User: The target is an sce7726 family protein from Vibrio parahaemolyticus: MKEYRNEYVYKNAIAEKIVKGRHKMANVAYFTEFRVRKTIADCVVVNGCSTAYEIKTEFDTFYRLKHQLESYRQVFEKVNIVVPESKLSKLKREVDDSIGILVLTNRYTFEEVQPSSIHTDSLKHNLVFDCLNKNEIFDI
The starting binder is a nanobody: QVQLVESGGGLVRTGGSLRLSCAASGSIDSHNLMKWYRQAPGLQREWIATILSDGDILYASSVEGRFTGSRENEETVYLYLNNLEPEDTAVYYCEVIELGSNNSYWGQGTQVTVSS

Computed backbone of the complex, before any changes:
């Protein structure tokens, strides 16, 4: 069944394994399809630091990735890409070491291939704050 | 059960080279990631490289071009440290992450000291 892991499977895995499994749920906010101006981020987690997760499934290409990363770097303090293991070598050529890389395993867990760095120099202030007034806070 | 042992650290002069190794013993999932980190005194642990199960490697920009990783097999990886500078002085650690089980193991570290 691993050939049929669509984006919805990845979003649910982030909610279960990263948000609920890795945090004690002390004021964690989780959003999917988070709209900031003209950008829609697949997943965003806010816990003292805003983190975006871009999902590239087994069926996705990296054609738009550079543009997506540029947009995310203007909005979010940390940016991660989430991929299956089969995409890791191709991804290496598309991102620098400031972008986090997570792999979704066949057991639907995440392992960190490289960590994300906090990236504040290009942030446009207030964008995440404005969006938080309009979005749900993830309750535990 | 699983034991990780780093070795190959030591004292070298600026410009010198070392080869670090990380070897796992016991039963380990052949589908794994082996990651290298270092920690200088008073600093946070820094990720420096990840060796994928197929042998491909990602490097931190701080070491790319000077350090080279390699995978001998599912249980053993190397890190070749070239053109060492005093700021490379640190304890070097490996971590293995089994992708099937999500277990991770850490070694106890090996000291690298670079004198001017």
């Amino acid at each position: 069944m691993k050939e049929y892991r669509n984006e919805y499977v990845y979003k649910n895995a982030i909610a279960e394994k990263i948000v609920k499994g890795r945090h004690k749920m002390a004021n964690v906010a989780y959003f999917t399809e988070f709209r900031v101006r003209k950008t829609i981020a697949d997943c965003v987690v806010v816990n003292g630091c805003s983190t975006a997760y871009e999902i590239k499934t087994e069926f996705d290409t990296f054609y738009r990735l550079k543009h997506q990363l540029e947009s995310y770097r203007q909005v979010f303090e940390k940016v991660n890409i989430v991929v299956p293991e089969s995409k890791l070598s191709k991804l290496k050529r598309e991102v620098d070491d400031s972008i986090g890389i997570l792999v979704l395993t066949n057991r639907y867990t995440f392992e960190e291939v490289q960590p994300s760095s906090i990236h504040t120099d290009s942030l446009k202030h207030n964008l995440v704050f404005d969006c938080l007034n309009k979005n749900e806070i993830f309750d535990i | 059960q699983v034991q990780l042992v780093e070795s190959g650290g030591g004292l070298v002069r600026t410009g010198g080279s070392l080869r670090l190794s990380c070897a796992a013993s016991g039963s380990i999932d052949s589908h794994n990631l082996m990651k290298w980190y270092r920690q200088a005194p008073g600093l946070q642990r820094e990720w420096i490289a990840t060796i994928l199960s197929d042998g491909d490697i990602l490097y931190a920009s701080s070491v790319e071009g000077r350090f080279t990783g390699s995978r001998e097999n599912e249980e053993t990886v190397y890190l070749y440290l070239n053109n060492l500078e005093p700021e490379d002085t640190a304890v070097y650690y490996c971590e293995v992450i089994e992708l099937g089980s999500n277990n991770s193991y850490w070694g106890q570290g090996t000291q690298v000291t670079v004198s001017s």
Where do they meet?

Model: The site spans a helical patch carrying target E85, L88, S89, L91 and K92, strands including I101, T109 and E111 through Q114, and nearby loops. Numbering is sequential along each chain, with no antibody scheme. All structures and binding effects here are predicted, and none is measured.

User: In brief, what does T50→E do to binding?

Model: It causes a large predicted decline. In CDR2, binder T50 rests against target V113 and hydrogen-bonds to its backbone. With glutamate, no reliable binding pose emerges, perhaps because this spot cannot accommodate a longer, charged side chain.

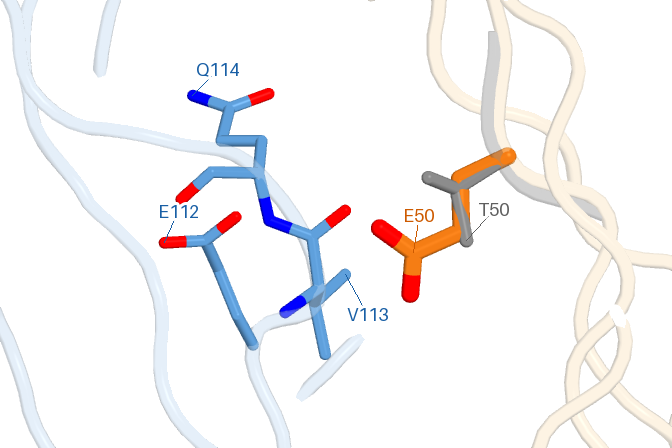
T50→E on the earlier pose near target E112, V113 and Q114, with the old side chain gray, the new one orange and target residues blue. Dashes in these pictures mark polar contacts in a single prediction; the text goes by what most predictions agree on, which may be fewer bonds.

User: Does D54→N help or hurt?

Model: It helps predicted binding, and this variant becomes the current lead. The CDR2 residue loses its charge and its hydrogen bond to target S89, keeping no steady contact. The binder shifts: its H31 meets target R107, its L33 meets target E111, and its L52 moves from target L88 to V113. Other hydrogen bonds to the helix disappear, so the contacts don't clearly explain the gain.

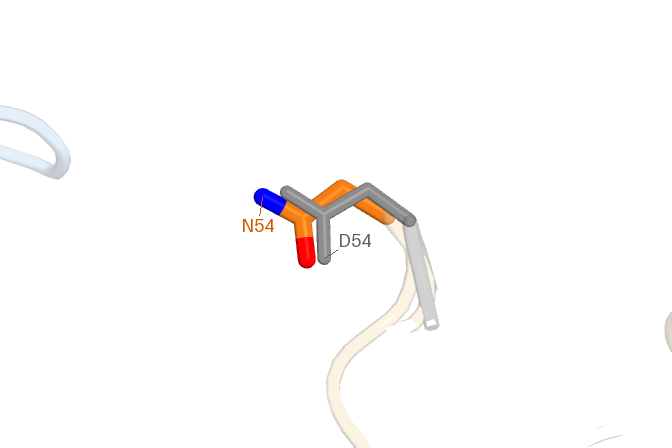
D54→N on the new pose, with no target residue close enough to draw.

User: Is H31→S bad news for binding?

Model: Yes, predicted binding weakens. In CDR1, binder H31 lies against target R107 and hydrogen-bonds to target T109. Serine holds neither contact, probably because it is too short.

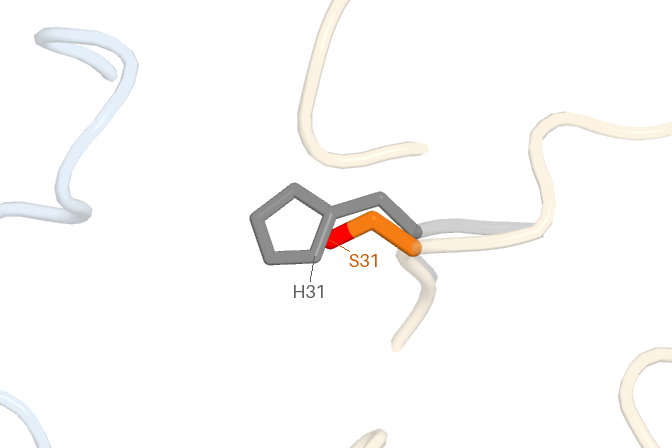
H31→S on the new pose, with no target residue near enough to show.

User: Is the H31→Y + K35→Y + T50→W variant predicted to bind more strongly?

Model: No, it is predicted to bind far more weakly, and it cannot be placed with confidence. Besides replacing binder H31 and T50, it removes CDR1's K35, which forms a salt bridge with target E112 and hydrogen-bonds to its backbone. The aromatic rings may crowd the interface, but no single substitution can be blamed.

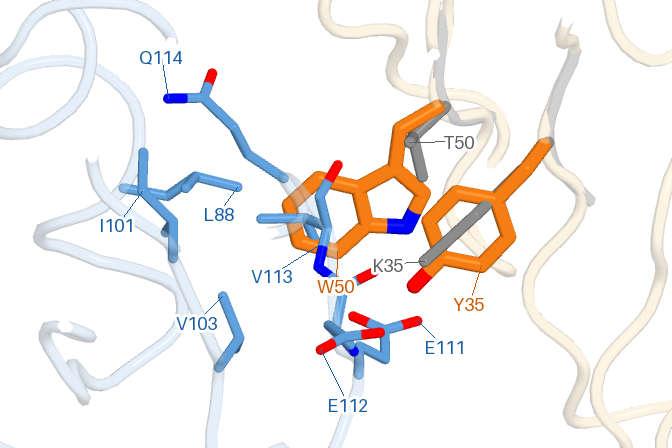
K35→Y + T50→W on the earlier pose, near target residues including L88, E112 and V113.

User: Briefly, what is the effect of T50→I?

Model: A steep predicted decline, again without a dependable pose. Isoleucine branches like threonine but is larger and has no hydroxyl to bond with the backbone of target V113. Together with the other replacements, this suggests the position needs a small hydrogen-bonding side chain.

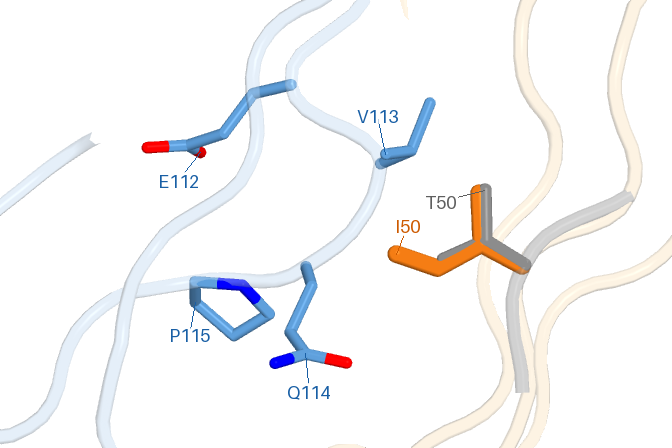
T50→I on the earlier pose, beside target E112, V113, Q114 and P115.

User: Does G100→N help or hurt?

Model: It helps in the predictions and joins D54→N in the current lead. In CDR3, glycine only grazes target T109, whereas asparagine makes a backbone hydrogen bond with target R107. The pose shifts too: binder H31 trades target R107 for E85, binder L33 trades target E111 for V113, and binder L52 returns to target L88. The benefit may come from this broader reseating.

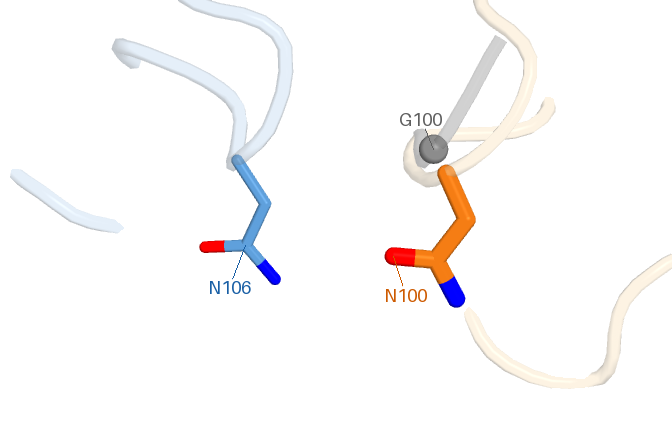
G100→N on the new pose, beside target N106.

User: Would H31→D be bad news?

Model: Yes, binding is expected to weaken. Binder H31 now packs against and hydrogen-bonds to target E85. Aspartate instead forms a salt bridge with target R107, and the binder shifts, losing the contact between its L52 and target L88 and the bond between its S53 and target E85. Repulsion from that glutamate may contribute, so a new salt bridge need not bring a net gain.

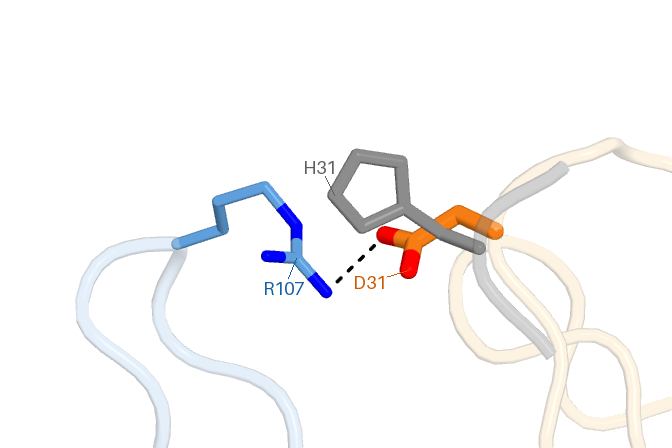
H31→D on the new pose, beside target R107.

User: Is the N102→G variant predicted to bind more strongly?

Model: No, predicted binding is comparable, so the current lead stays. In CDR3, binder N102 hydrogen-bonds to target T109, while glycine merely brushes target R107 and E111. That bond seems dispensable.

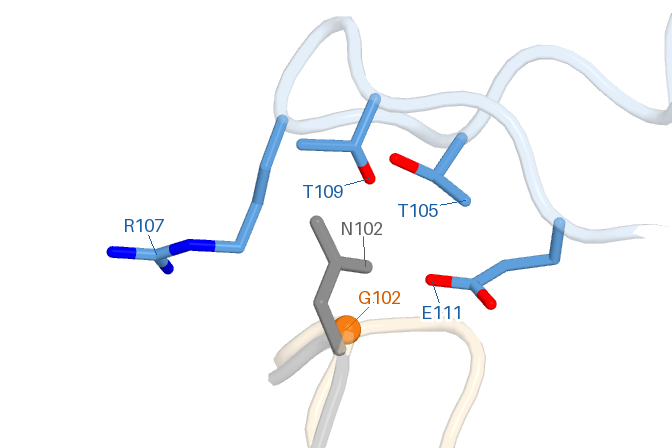
N102→G near target T105, R107, T109 and E111.

User: Sum up the binding consequence of I57→V + L58→F + S104→H.

Model: A predicted improvement, and all three enter the current lead. In CDR2, binder L58 touches target K92 and V113; phenylalanine keeps both and also reaches target L91 and I101, plausibly filling a hydrophobic patch. Binder V57 loses isoleucine's backbone hydrogen bond to target K92, while binder D56 gains a salt bridge to that lysine. In CDR3, H104 packs against and hydrogen-bonds to target E111, where serine has no lasting contact. The substitutions arrive together, so none earns the credit alone.

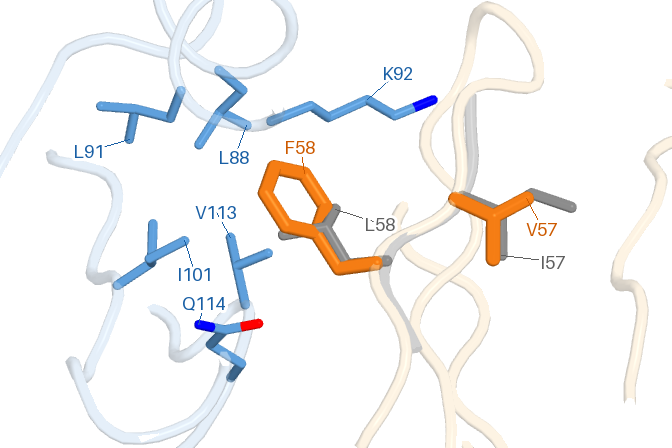
I57→V + L58→F near target L88, L91, K92, I101, V113 and Q114.

User: Does N102→Q help or hurt?

Model: Neither, by prediction. Binder N102 now hydrogen-bonds to target T109 and E111. The longer glutamine bonds instead to target T105 and leans on target R107, apparently an even exchange, and it is not kept.

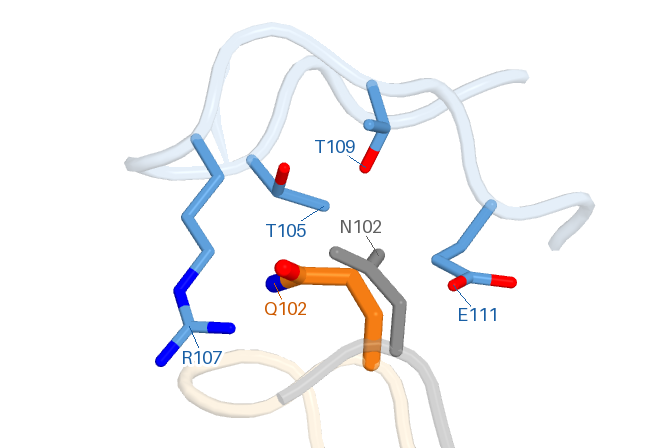
N102→Q near target T105, R107, T109 and E111.

User: Is H104→R bad news for the binder?

Model: No, it is predicted to be neither good nor bad, and histidine stays. Arginine replaces histidine's contacts at target E111 with a salt bridge. However, binder K35 and D56 lose their salt bridges to target E112 and K92, respectively, which may cancel any benefit.

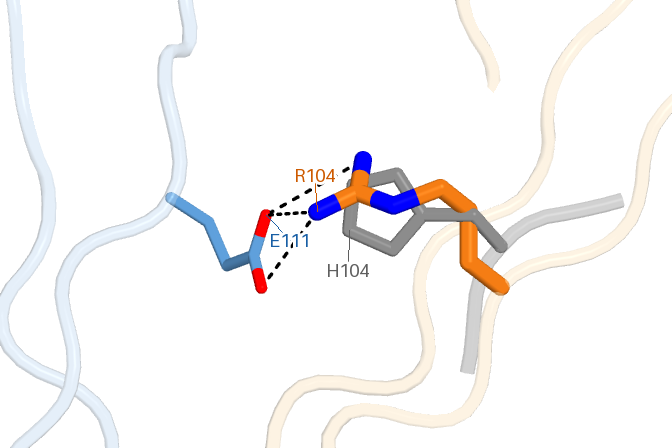
H104→R beside target E111.

User: On the current lead, is N102→G predicted to strengthen binding?

Model: No, modelled binding is again comparable, and asparagine stays. Glycine gives up the hydrogen bonds to target T109 and E111 for only glancing contact, reinforcing the idea that these bonds add little.

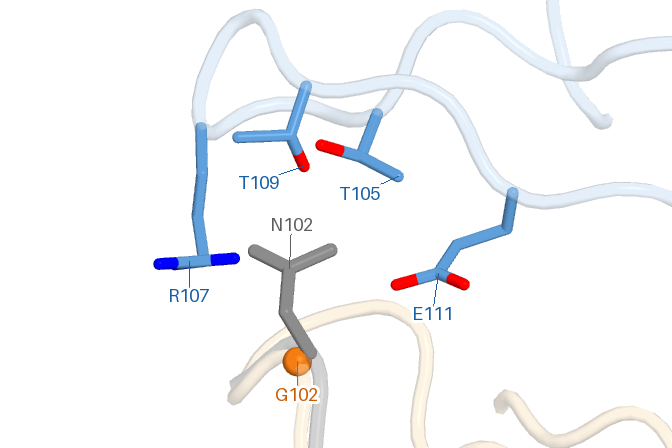
N102→G beside target T105, R107, T109 and E111.

User: What follows from L52→F?

Model: A predicted decline. In CDR2, leucine sits against target L88, and phenylalanine touches target V113 as well. But binder D56 loses its packing and salt bridge with target K92, and binder F58 loses target L91. The larger ring seems to gain contact at its neighbors' expense.

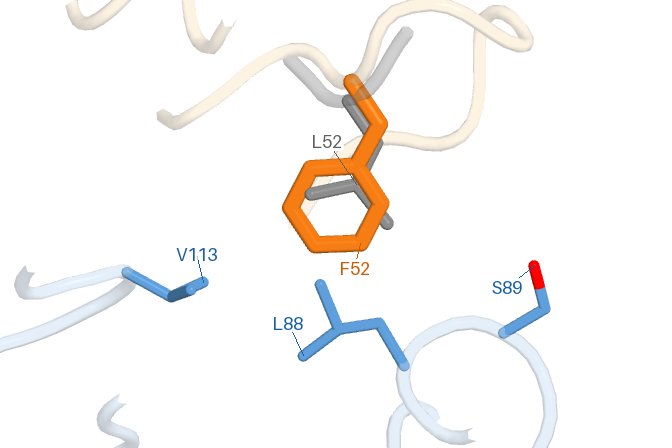
L52→F near target L88, S89 and V113.

User: Does I97→W help or hurt?

Model: It hurts predicted binding badly. In CDR3, isoleucine rests on target E111, and tryptophan additionally reaches target V103 and T105. Meanwhile binder L33 leaves target V113, binder K35 loses its salt bridge to target E112, and binder D56 stops packing against target K92. The extra bulk may wedge the surfaces apart.

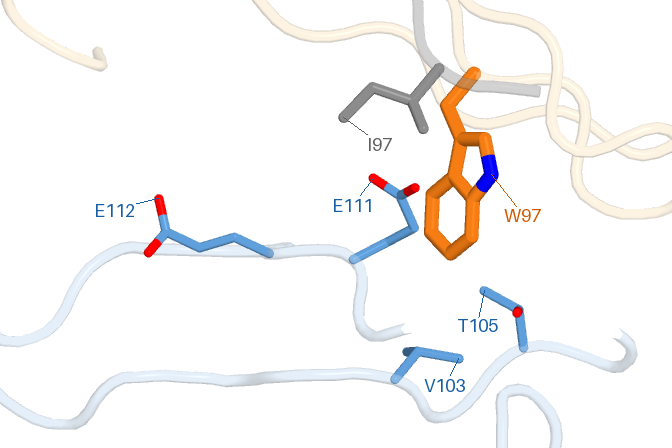
I97→W near target V103, T105, E111 and E112.

User: Is H31→P + S101→T + N102→A bad news?

Model: No, predicted binding is about the same, and the current lead stands. Binder P31 still lies against target E85, though without histidine's hydrogen bond. In CDR3, T101 skims target R107 just as serine does, and A102 gives up the bonds to target T109 and E111. Binder D56 also loses its salt bridge. These polar contacts may matter little, though opposing effects could be hidden in the combination.

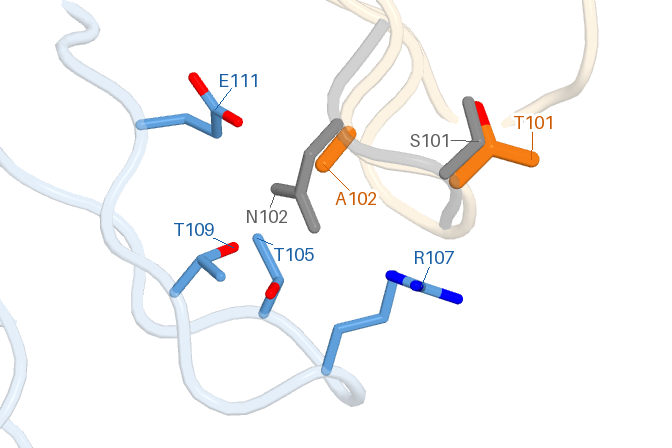
S101→T + N102→A near target T105, R107, T109 and E111.

User: Which design is best overall?

Model: The one carrying D54→N + I57→V + L58→F + G100→N + S104→H, which is predicted to bind far better than the start, with a confidently modelled interface. In this complex, binder N54 hydrogen-bonds to target S89, and binder N100 to target N106.
Its sequence is: QVQLVESGGGLVRTGGSLRLSCAASGSIDSHNLMKWYRQAPGLQREWIATILSNGDVFYASSVEGRFTGSRENEETVYLYLNNLEPEDTAVYYCEVIELNSNNHYWGQGTQVTVSS

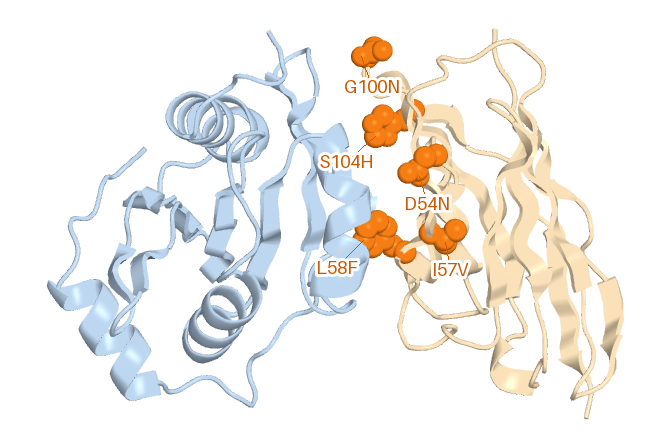
The whole final complex, with the target pale blue, the binder pale orange and side chains that differ from the start as orange spheres.

User: What does this target want from a binder?

Model: The predictions favor a small, hydrogen-bonding threonine at binder position 50, against the backbone of target V113. Around it they favor hydrophobic side chains of fitting size: leucine at 52 on target L88, isoleucine at 97 on target E111, and phenylalanine at 58 across target L91, K92, I101 and V113, the last supported only alongside binder V57 and H104.

They also favor asparagine at binder positions 54 and 100, a residue at 31 that can pack against target E85, and histidine or arginine at 104 facing target E111. Binder position 102 is permissive. Binder K35, W47 and S61 contact the target in both the starting and final designs, but their individual importance is untested.

The predictions argue against glutamate or isoleucine at binder position 50, serine or aspartate at 31, phenylalanine at 52 and tryptophan at 97. Added contacts appear worthwhile only when the rest of the interface still fits.